Sequence edits to a nanobody modelled against a Sel1 repeat protein

The target was a Sel1 repeat protein from Alphaproteobacteria.

Target sequence, possibly one domain of the protein: MAYSDTPVEPANLLGAHSLPDDLYRAGLAYATGTGTEINLVEAHKWFNLAAVRGHEDARAQRQEMAEMLTSAEVKLALQSARDWMKLAN

Starting nanobody, numbered sequentially: EVKLVESGGGLVQPGGSLRLSCAASGFTSGPKRMGWYRQTPGKQRDLVADIFRLGSTVYGDSVKGRFTISRDNTKNTVYLQMNSLKPEDTAVYYCAALSSADRTYKYWGQGTQVTVSS

Modelled complex:
């Protein structure tokens, strides 16, 4: 039976052609510790990138991450998203 | 002292429903985030559902559309409504909670068994 969870795409394999849902799922993996340890800075980054790509739920999840992060951590997540966009293009 | 107490598990036929509850006590300002995880023998705990402080929810892929998480902040209680149950949902279900100071789930219940079988 096909009851297995869909594997989460490793974050280092995401790129310019990744679907918004793939970016969103990376955010969820880091927010919940699914297949990785919880890392809310990474979660914020990937939700931010998913929101830029038009994922409907990503903005709300990004705000949930910001609620749990310091302003310095949010700045780090924003910088990481900008760096990723430069490398992926 | 923080305590999480799960209830509502049991034996149910495929297609049936169950409602799990988890009452949290001992949090000074209430938990920032609560969730349900499940585990079968020999496997790691899998996310079933999370609910965050602002009300956003996350569901595992295999339960989307069938399970609903909700919380009652006046009772510090989280609920999991499980509909259209399948044999693959058989597991021990654990309630988890996180305070504002923690970055990972630190508090866990003892678990409640859910068995879906004919």
């Amino acid at each position: 039976m096909a009851y297995s969870d869909t594997p989460v795409e490793p974050a280092n394999l995401l790129g310019a052609h990744s679907l918004p849902d793939d970016l969103y799922r990376a955010g969820l993996a880091y927010a919940t510790g699914t297949g990785t340890e919880i890392n809310l800075v990474e979660a914020h980054k990937w939700f931010n990138l998913a929101a830029v790509r038009g994922h409907e739920d990503a903005r709300a999840q990004r705000q949930e991450m910001a609620e749990m992060l310091t302003s310095a951590e949010v700045k780090l997540a924003l910088q990481s998203a900008r760096d990723w966009m430069k490398l992926a293009n | 002292e923080v305590k999480l107490v799960e209830s509502g598990g049991g034996l149910v036929q495929p297609g049936g429903s169950l409602r799990l509850s988890c009452a949290a006590s001992g949090f000074t300002s209430g938990p920032k985030r609560m969730g349900w995880y499940r585990q079968t023998p020999g496997k790691q705990r899998d996310l079933v559902a999370d609910i965050f402080r602002l009300g956003s929810t996350v569901y595992g892929d295999s339960v989307k559309g069938r399970f609903t998480i909700s919380r009652d902040n006046t009772k510090n209680t989280v609920y999991l409504q499980m509909n259209s149950l399948k044999p693959e949902d058989t597991a021990v279900y654990y309630c988890a909670a996180l305070s504002s100071a923690d970055r990972t789930y630190k508090y866990w219940g003892q678990g409640t068994q859910v068995t879906v079988s004919s």

All structures and binding changes described here were computed predictions, and none was measured.

Were the binder to take on R53P, the predicted result would be a large improvement in binding. The arginine in this CDR2 position had rested against target E67, whereas proline contacted both E67 and M68. Binder R33 also gained contact with target M68, and binder L54 with E67, although binder K32 and T57 each lost a hydrogen bond. The compact, nonpolar ring probably suited the methionine and may have stiffened the loop. This variant became the parent sequence.

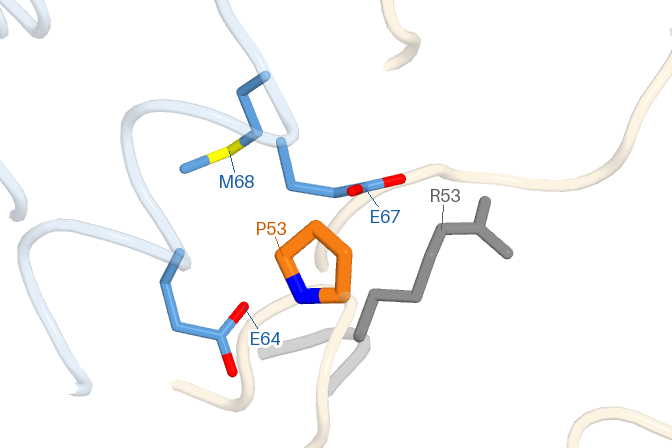
R53P beside target E64, E67 and M68, with the old side chain in gray, the new one in orange and target residues in blue. In every panel, a dashed line is a polar contact in that particular model; a bond that most other predictions lack is treated as absent in the text.

With F52I+P53N, binding to the target was expected to be far poorer. In the parent sequence, binder F52 lay against target E64, M65 and M68, and P53 against E67 and M68. The variant could not be placed on the target reliably. Removing both rings may have dismantled a nonpolar surface covering the methionines, but the effects of the two edits could not be separated.

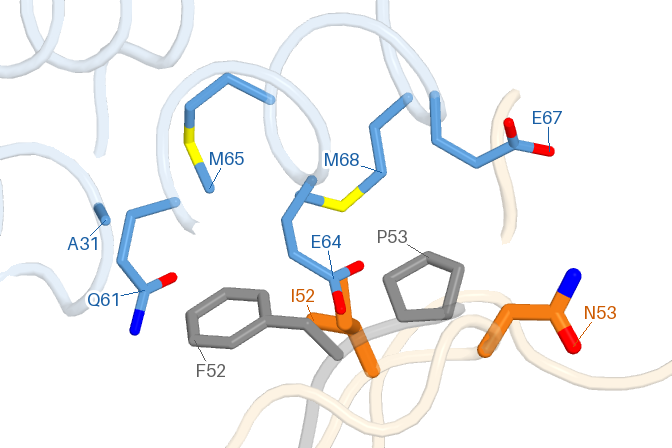
F52I+P53N laid onto the pose of the parent sequence, near target E64, M65, E67 and M68.

Applied to the same parent sequence, F52T+V58T was predicted to be highly detrimental to binding. Binder V58, also in CDR2, had made a hydrophobic contact with target L28, and no dependable pose emerged once it and F52 were replaced. Small, polar threonines were plausibly a poor match for leucine and methionine, although either edit might have caused most of the loss.

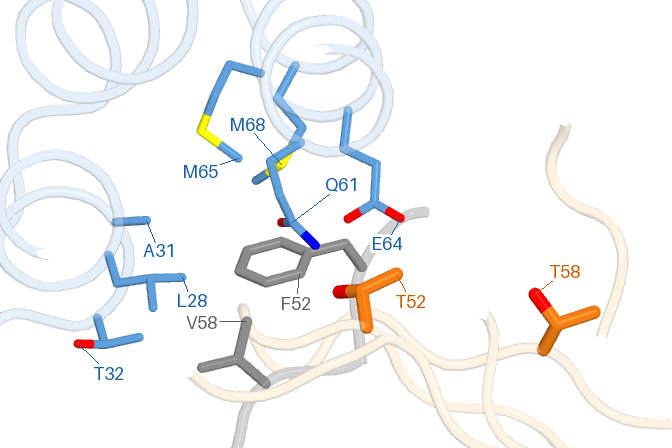
F52T+V58T with target residues including L28, E64, M65 and M68.

The modelled result of L54A was a large loss of binding. The CDR2 leucine had lain along target Q63, E64 and E67, while its backbone formed a hydrogen bond to E64. Alanine preserved only that bond. This suggested that the leucine's bulk mattered, since even glutamine and glutamate have methylene groups against which a hydrophobic side chain can settle.

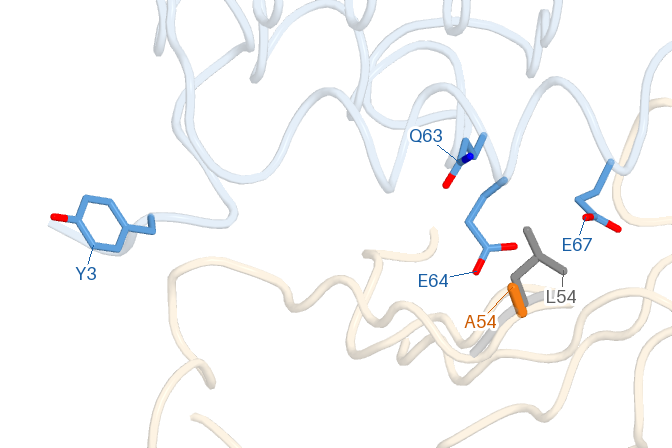
L54A with target Y3, Q63, E64 and E67.

When T57I was made, predicted binding was better. Both the old threonine and the new isoleucine at this CDR2 position only grazed target Q61, so the contacts did not explain the gain. The edit joined R53P in the parent sequence.

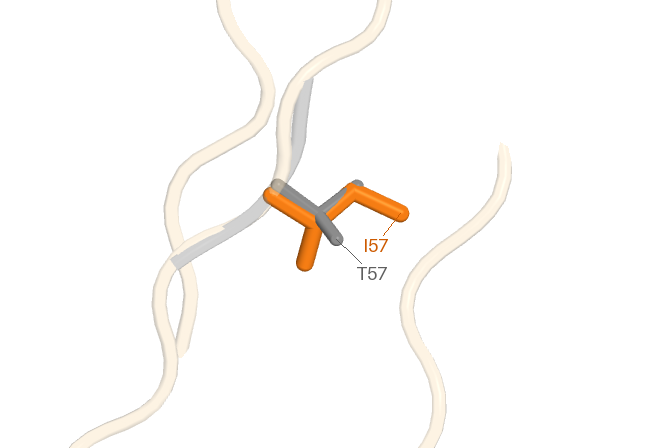
T57I, with no target residue close enough to be drawn.

F52Y was predicted to be detrimental to binding. The binder's phenylalanine had touched target A31, E64, M65 and M68, of which tyrosine kept only E64 and M65. Binder K32 also stopped packing against target E67, and binder R103 lost its hydrogen bond to the backbone of M68. The added hydroxyl may have been hard to accommodate in this largely nonpolar site, displacing the ring.

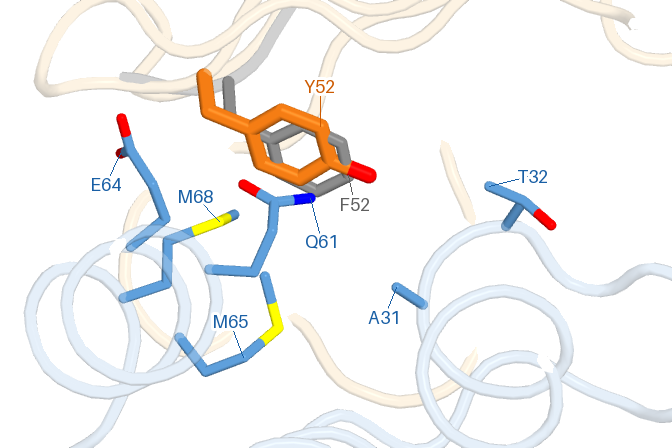
F52Y with target residues including A31, E64, M65 and M68.

Were the binder to carry L54S, the expected result would be a severe loss of binding. Leucine had covered target Q63, E64 and E67, but with serine the binding geometry was too uncertain for contacts to be assigned. Like alanine, serine was presumably too short to span this stretch of helix.

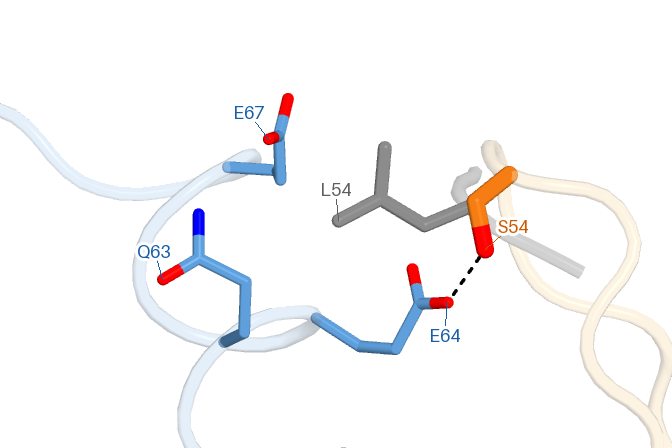
L54S with target Q63, E64 and E67.

With P53K, computed binding was much poorer. Lysine gave up the proline's contacts with target E67 and M68 and formed a backbone hydrogen bond to E64. Elsewhere, binder K32 reached M68, while framework residue Y37 lost its hydrogen bond to the backbone of target T32. Taken with the original arginine, this suggested that a long, flexible cation suited the position less well than proline, despite the nearby glutamates.

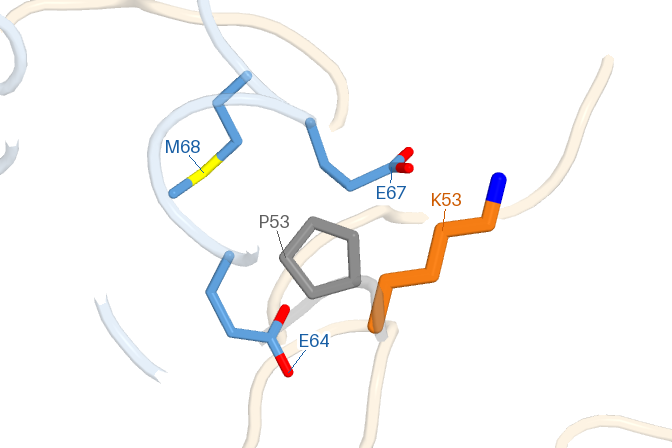
P53K with target E64, E67 and M68.

L54H was predicted to be strongly detrimental to binding. Histidine retained the backbone bond to target E64, still leaned on E64 and E67, and added a hydrogen bond to E67, but it lost the leucine's contact with Q63. A flat, polar ring apparently fitted this surface less well than a branched aliphatic group, even with an extra hydrogen bond.

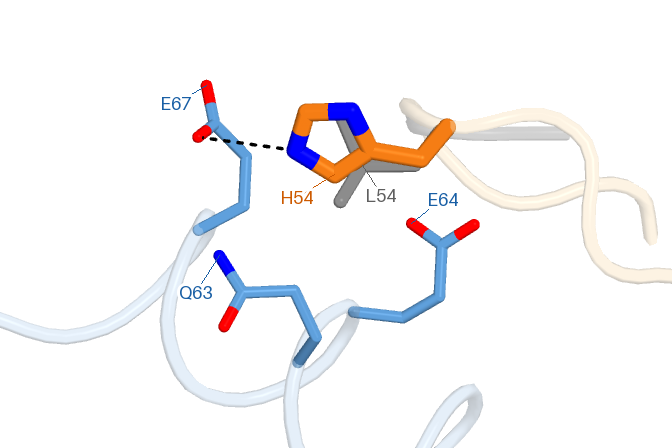
L54H with target Q63, E64 and E67.

The predicted result of P53K+S100R was a large loss of binding. In place of the proline's packing, lysine formed a salt bridge with target E67 and a backbone bond to E64. In CDR3, S100 had made no consistent contact, and arginine merely brushed E67. Meanwhile binder K32 lost its packing and salt bridge with E67, and binder R103 its bond to the M68 backbone. One salt bridge had thus been exchanged for another. Since P53K alone had fared badly, it could have accounted for the loss, leaving the effect of S100R unresolved.

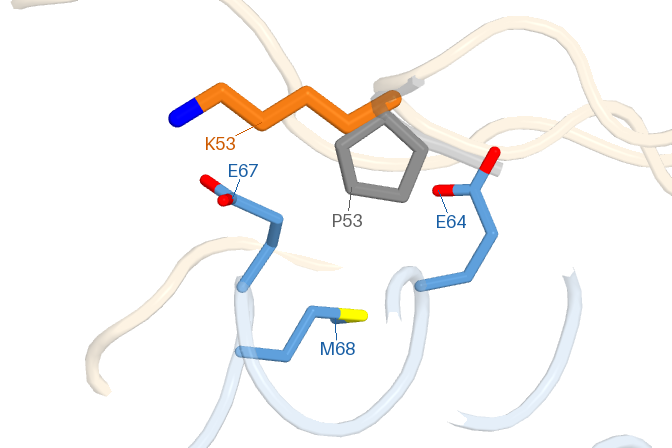
The P53K edit of P53K+S100R, with target E64, E67 and M68.

When R33Q+V58A was made, binding was expected to be better. In CDR1, glutamine kept the arginine's hydrogen bond to the backbone of target A31 but not its contact with M68. In CDR2, alanine still touched target L28, as valine had. Binder K32 moved from target E67 to M68, giving up its salt bridge, while binder F52 gained contact with target Q61 and binder L98 with target I38. The smaller side chains may have let the surfaces settle together differently, though neither edit was tested alone. Both were carried into the parent sequence.

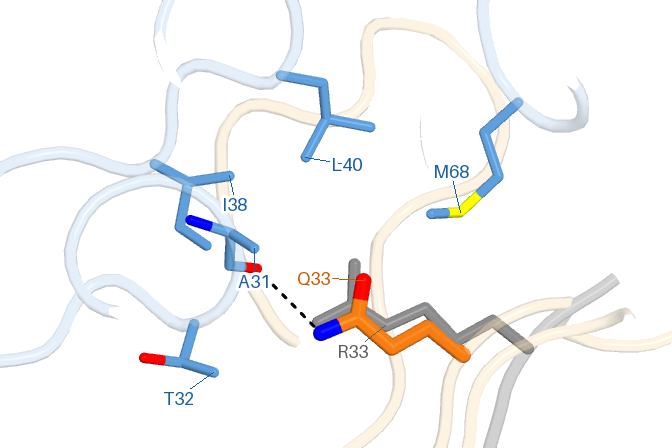
The R33Q edit of R33Q+V58A, with target A31, T32, I38, L40 and M68.

Applied to this new parent sequence, L54E was predicted to be highly detrimental to binding. Leucine had still rested on target Q63, E64 and E67, whereas the glutamate variant yielded no trustworthy pose. The edit removed a hydrophobic side chain and would have put a negative charge beside the target's glutamates, so lost packing and repulsion were both plausible causes.

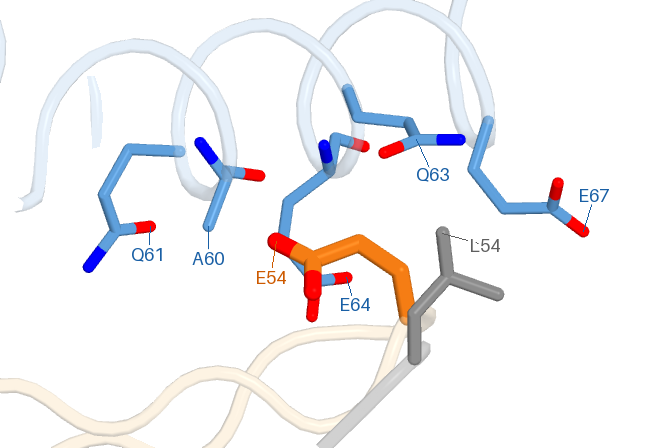
L54E laid onto the pose of the parent sequence, near target A60, Q61, Q63, E64 and E67.

Were the binder to take on P53K+S56Y, the modelled result would be a large loss of binding. Lysine contacted target E67, formed a salt bridge with it and bonded to E64 through its backbone, but lacked the proline's contact with M68. Tyrosine, also in CDR2, lost the serine's side-chain hydrogen bond to E64, while spreading over target D57, A60, Q61 and E64 and bonding to D57. Framework residues Y37 and L47 gained contacts with target T32 and L28, respectively, yet binder K32 and F52 both left M68, and L98 left target I38. The new contacts seemingly could not compensate for uncovering much of M68. Because P53K was present, S56Y could not be judged independently.

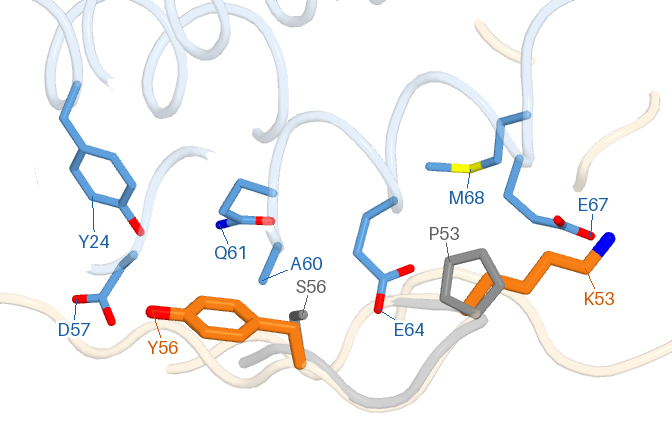
P53K+S56Y with target residues including D57, A60, Q61, E64, E67 and M68.

When L54H was repeated, now alongside R33Q+V58A, predicted binding was far poorer than for the parent sequence. Histidine again touched target E64 and E67 without the leucine's contact to Q63, this time directing its side-chain hydrogen bond to E64. Binder I57 gained a backbone bond to target Q61, and binder P53 lost contact with E67. The preference for leucine therefore held in both backgrounds.

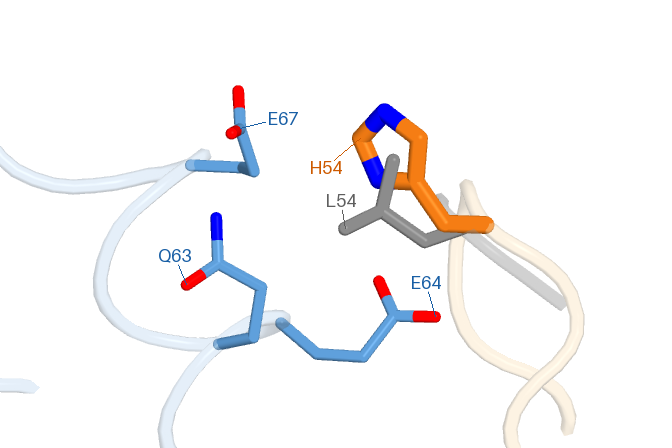
L54H in the R33Q+V58A background, with target Q63, E64 and E67.

Y105Q was predicted to be roughly neutral for binding. Tyrosine and glutamine alike made only glancing contact with target I38, so this CDR3 position appeared to lie at the margin of the interface, where an aromatic ring added little. The parent sequence was left unchanged.

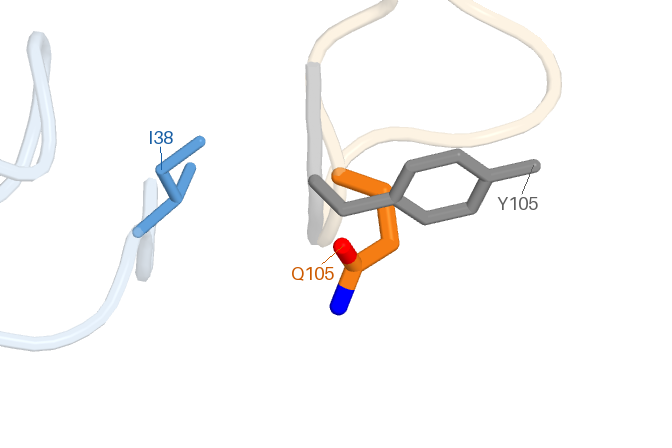
Y105Q with target I38.

The computed result of R103A was a loss of binding. The CDR3 arginine had lain against target L40 and M68, donated a hydrogen bond to the M68 backbone and formed a salt bridge with E73. Alanine scarcely reached L40, and binder L98 also lost its contact with target I38. Arginine probably suited this site because its long stem could meet nonpolar residues while its charged tip reached polar partners. It was retained.

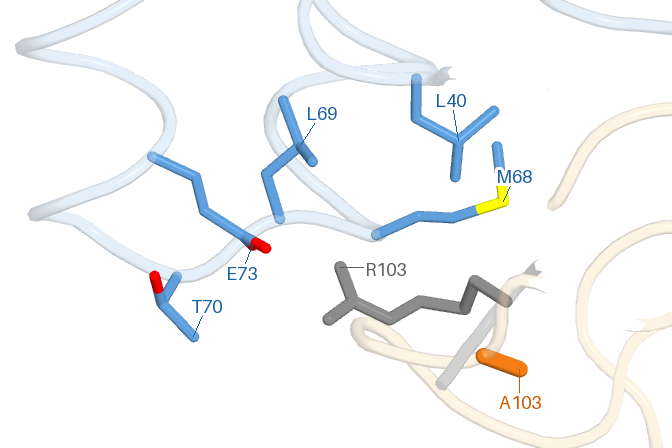
R103A with target L40, M68, L69, T70 and E73.

The best design overall carried R33Q+R53P+T57I+V58A. It was predicted to bind far better than the starting nanobody, and its interface was modelled with confidence.

Final sequence: EVKLVESGGGLVQPGGSLRLSCAASGFTSGPKQMGWYRQTPGKQRDLVADIFPLGSIAYGDSVKGRFTISRDNTKNTVYLQMNSLKPEDTAVYYCAALSSADRTYKYWGQGTQVTVSS

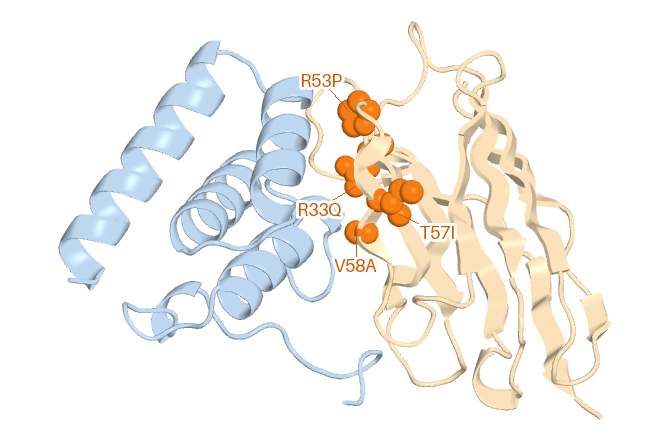
The final complex, with the target in pale blue, the binder in pale orange and the side chains that differed from the start as orange spheres.

Taken together, the predictions favored a binder whose CDR2 presented nonpolar side chains to the target helix spanning Q61 to M68: phenylalanine at position 52 against M65 and M68, proline at 53 against E67 and M68, and leucine at 54 along Q63, E64 and E67. Target E64 was held by hydrogen bonds from the backbone of binder residues 54 to 56 and the side chain of S56. In CDR3, arginine at 103 was favored for reaching target L40, M68 and E73, whereas position 105 tolerated glutamine. Isoleucine at binder position 57 helped for no evident reason, and glutamine at 33 with alanine at 58 helped as a pair. The predictions disfavored tyrosine at 52, long basic residues at 53, small, polar or acidic residues at 54, and truncation at 103. Although the target helix was acidic, new salt bridges and hydrogen bonds to it did not appear to be worth the sacrifice of close nonpolar packing.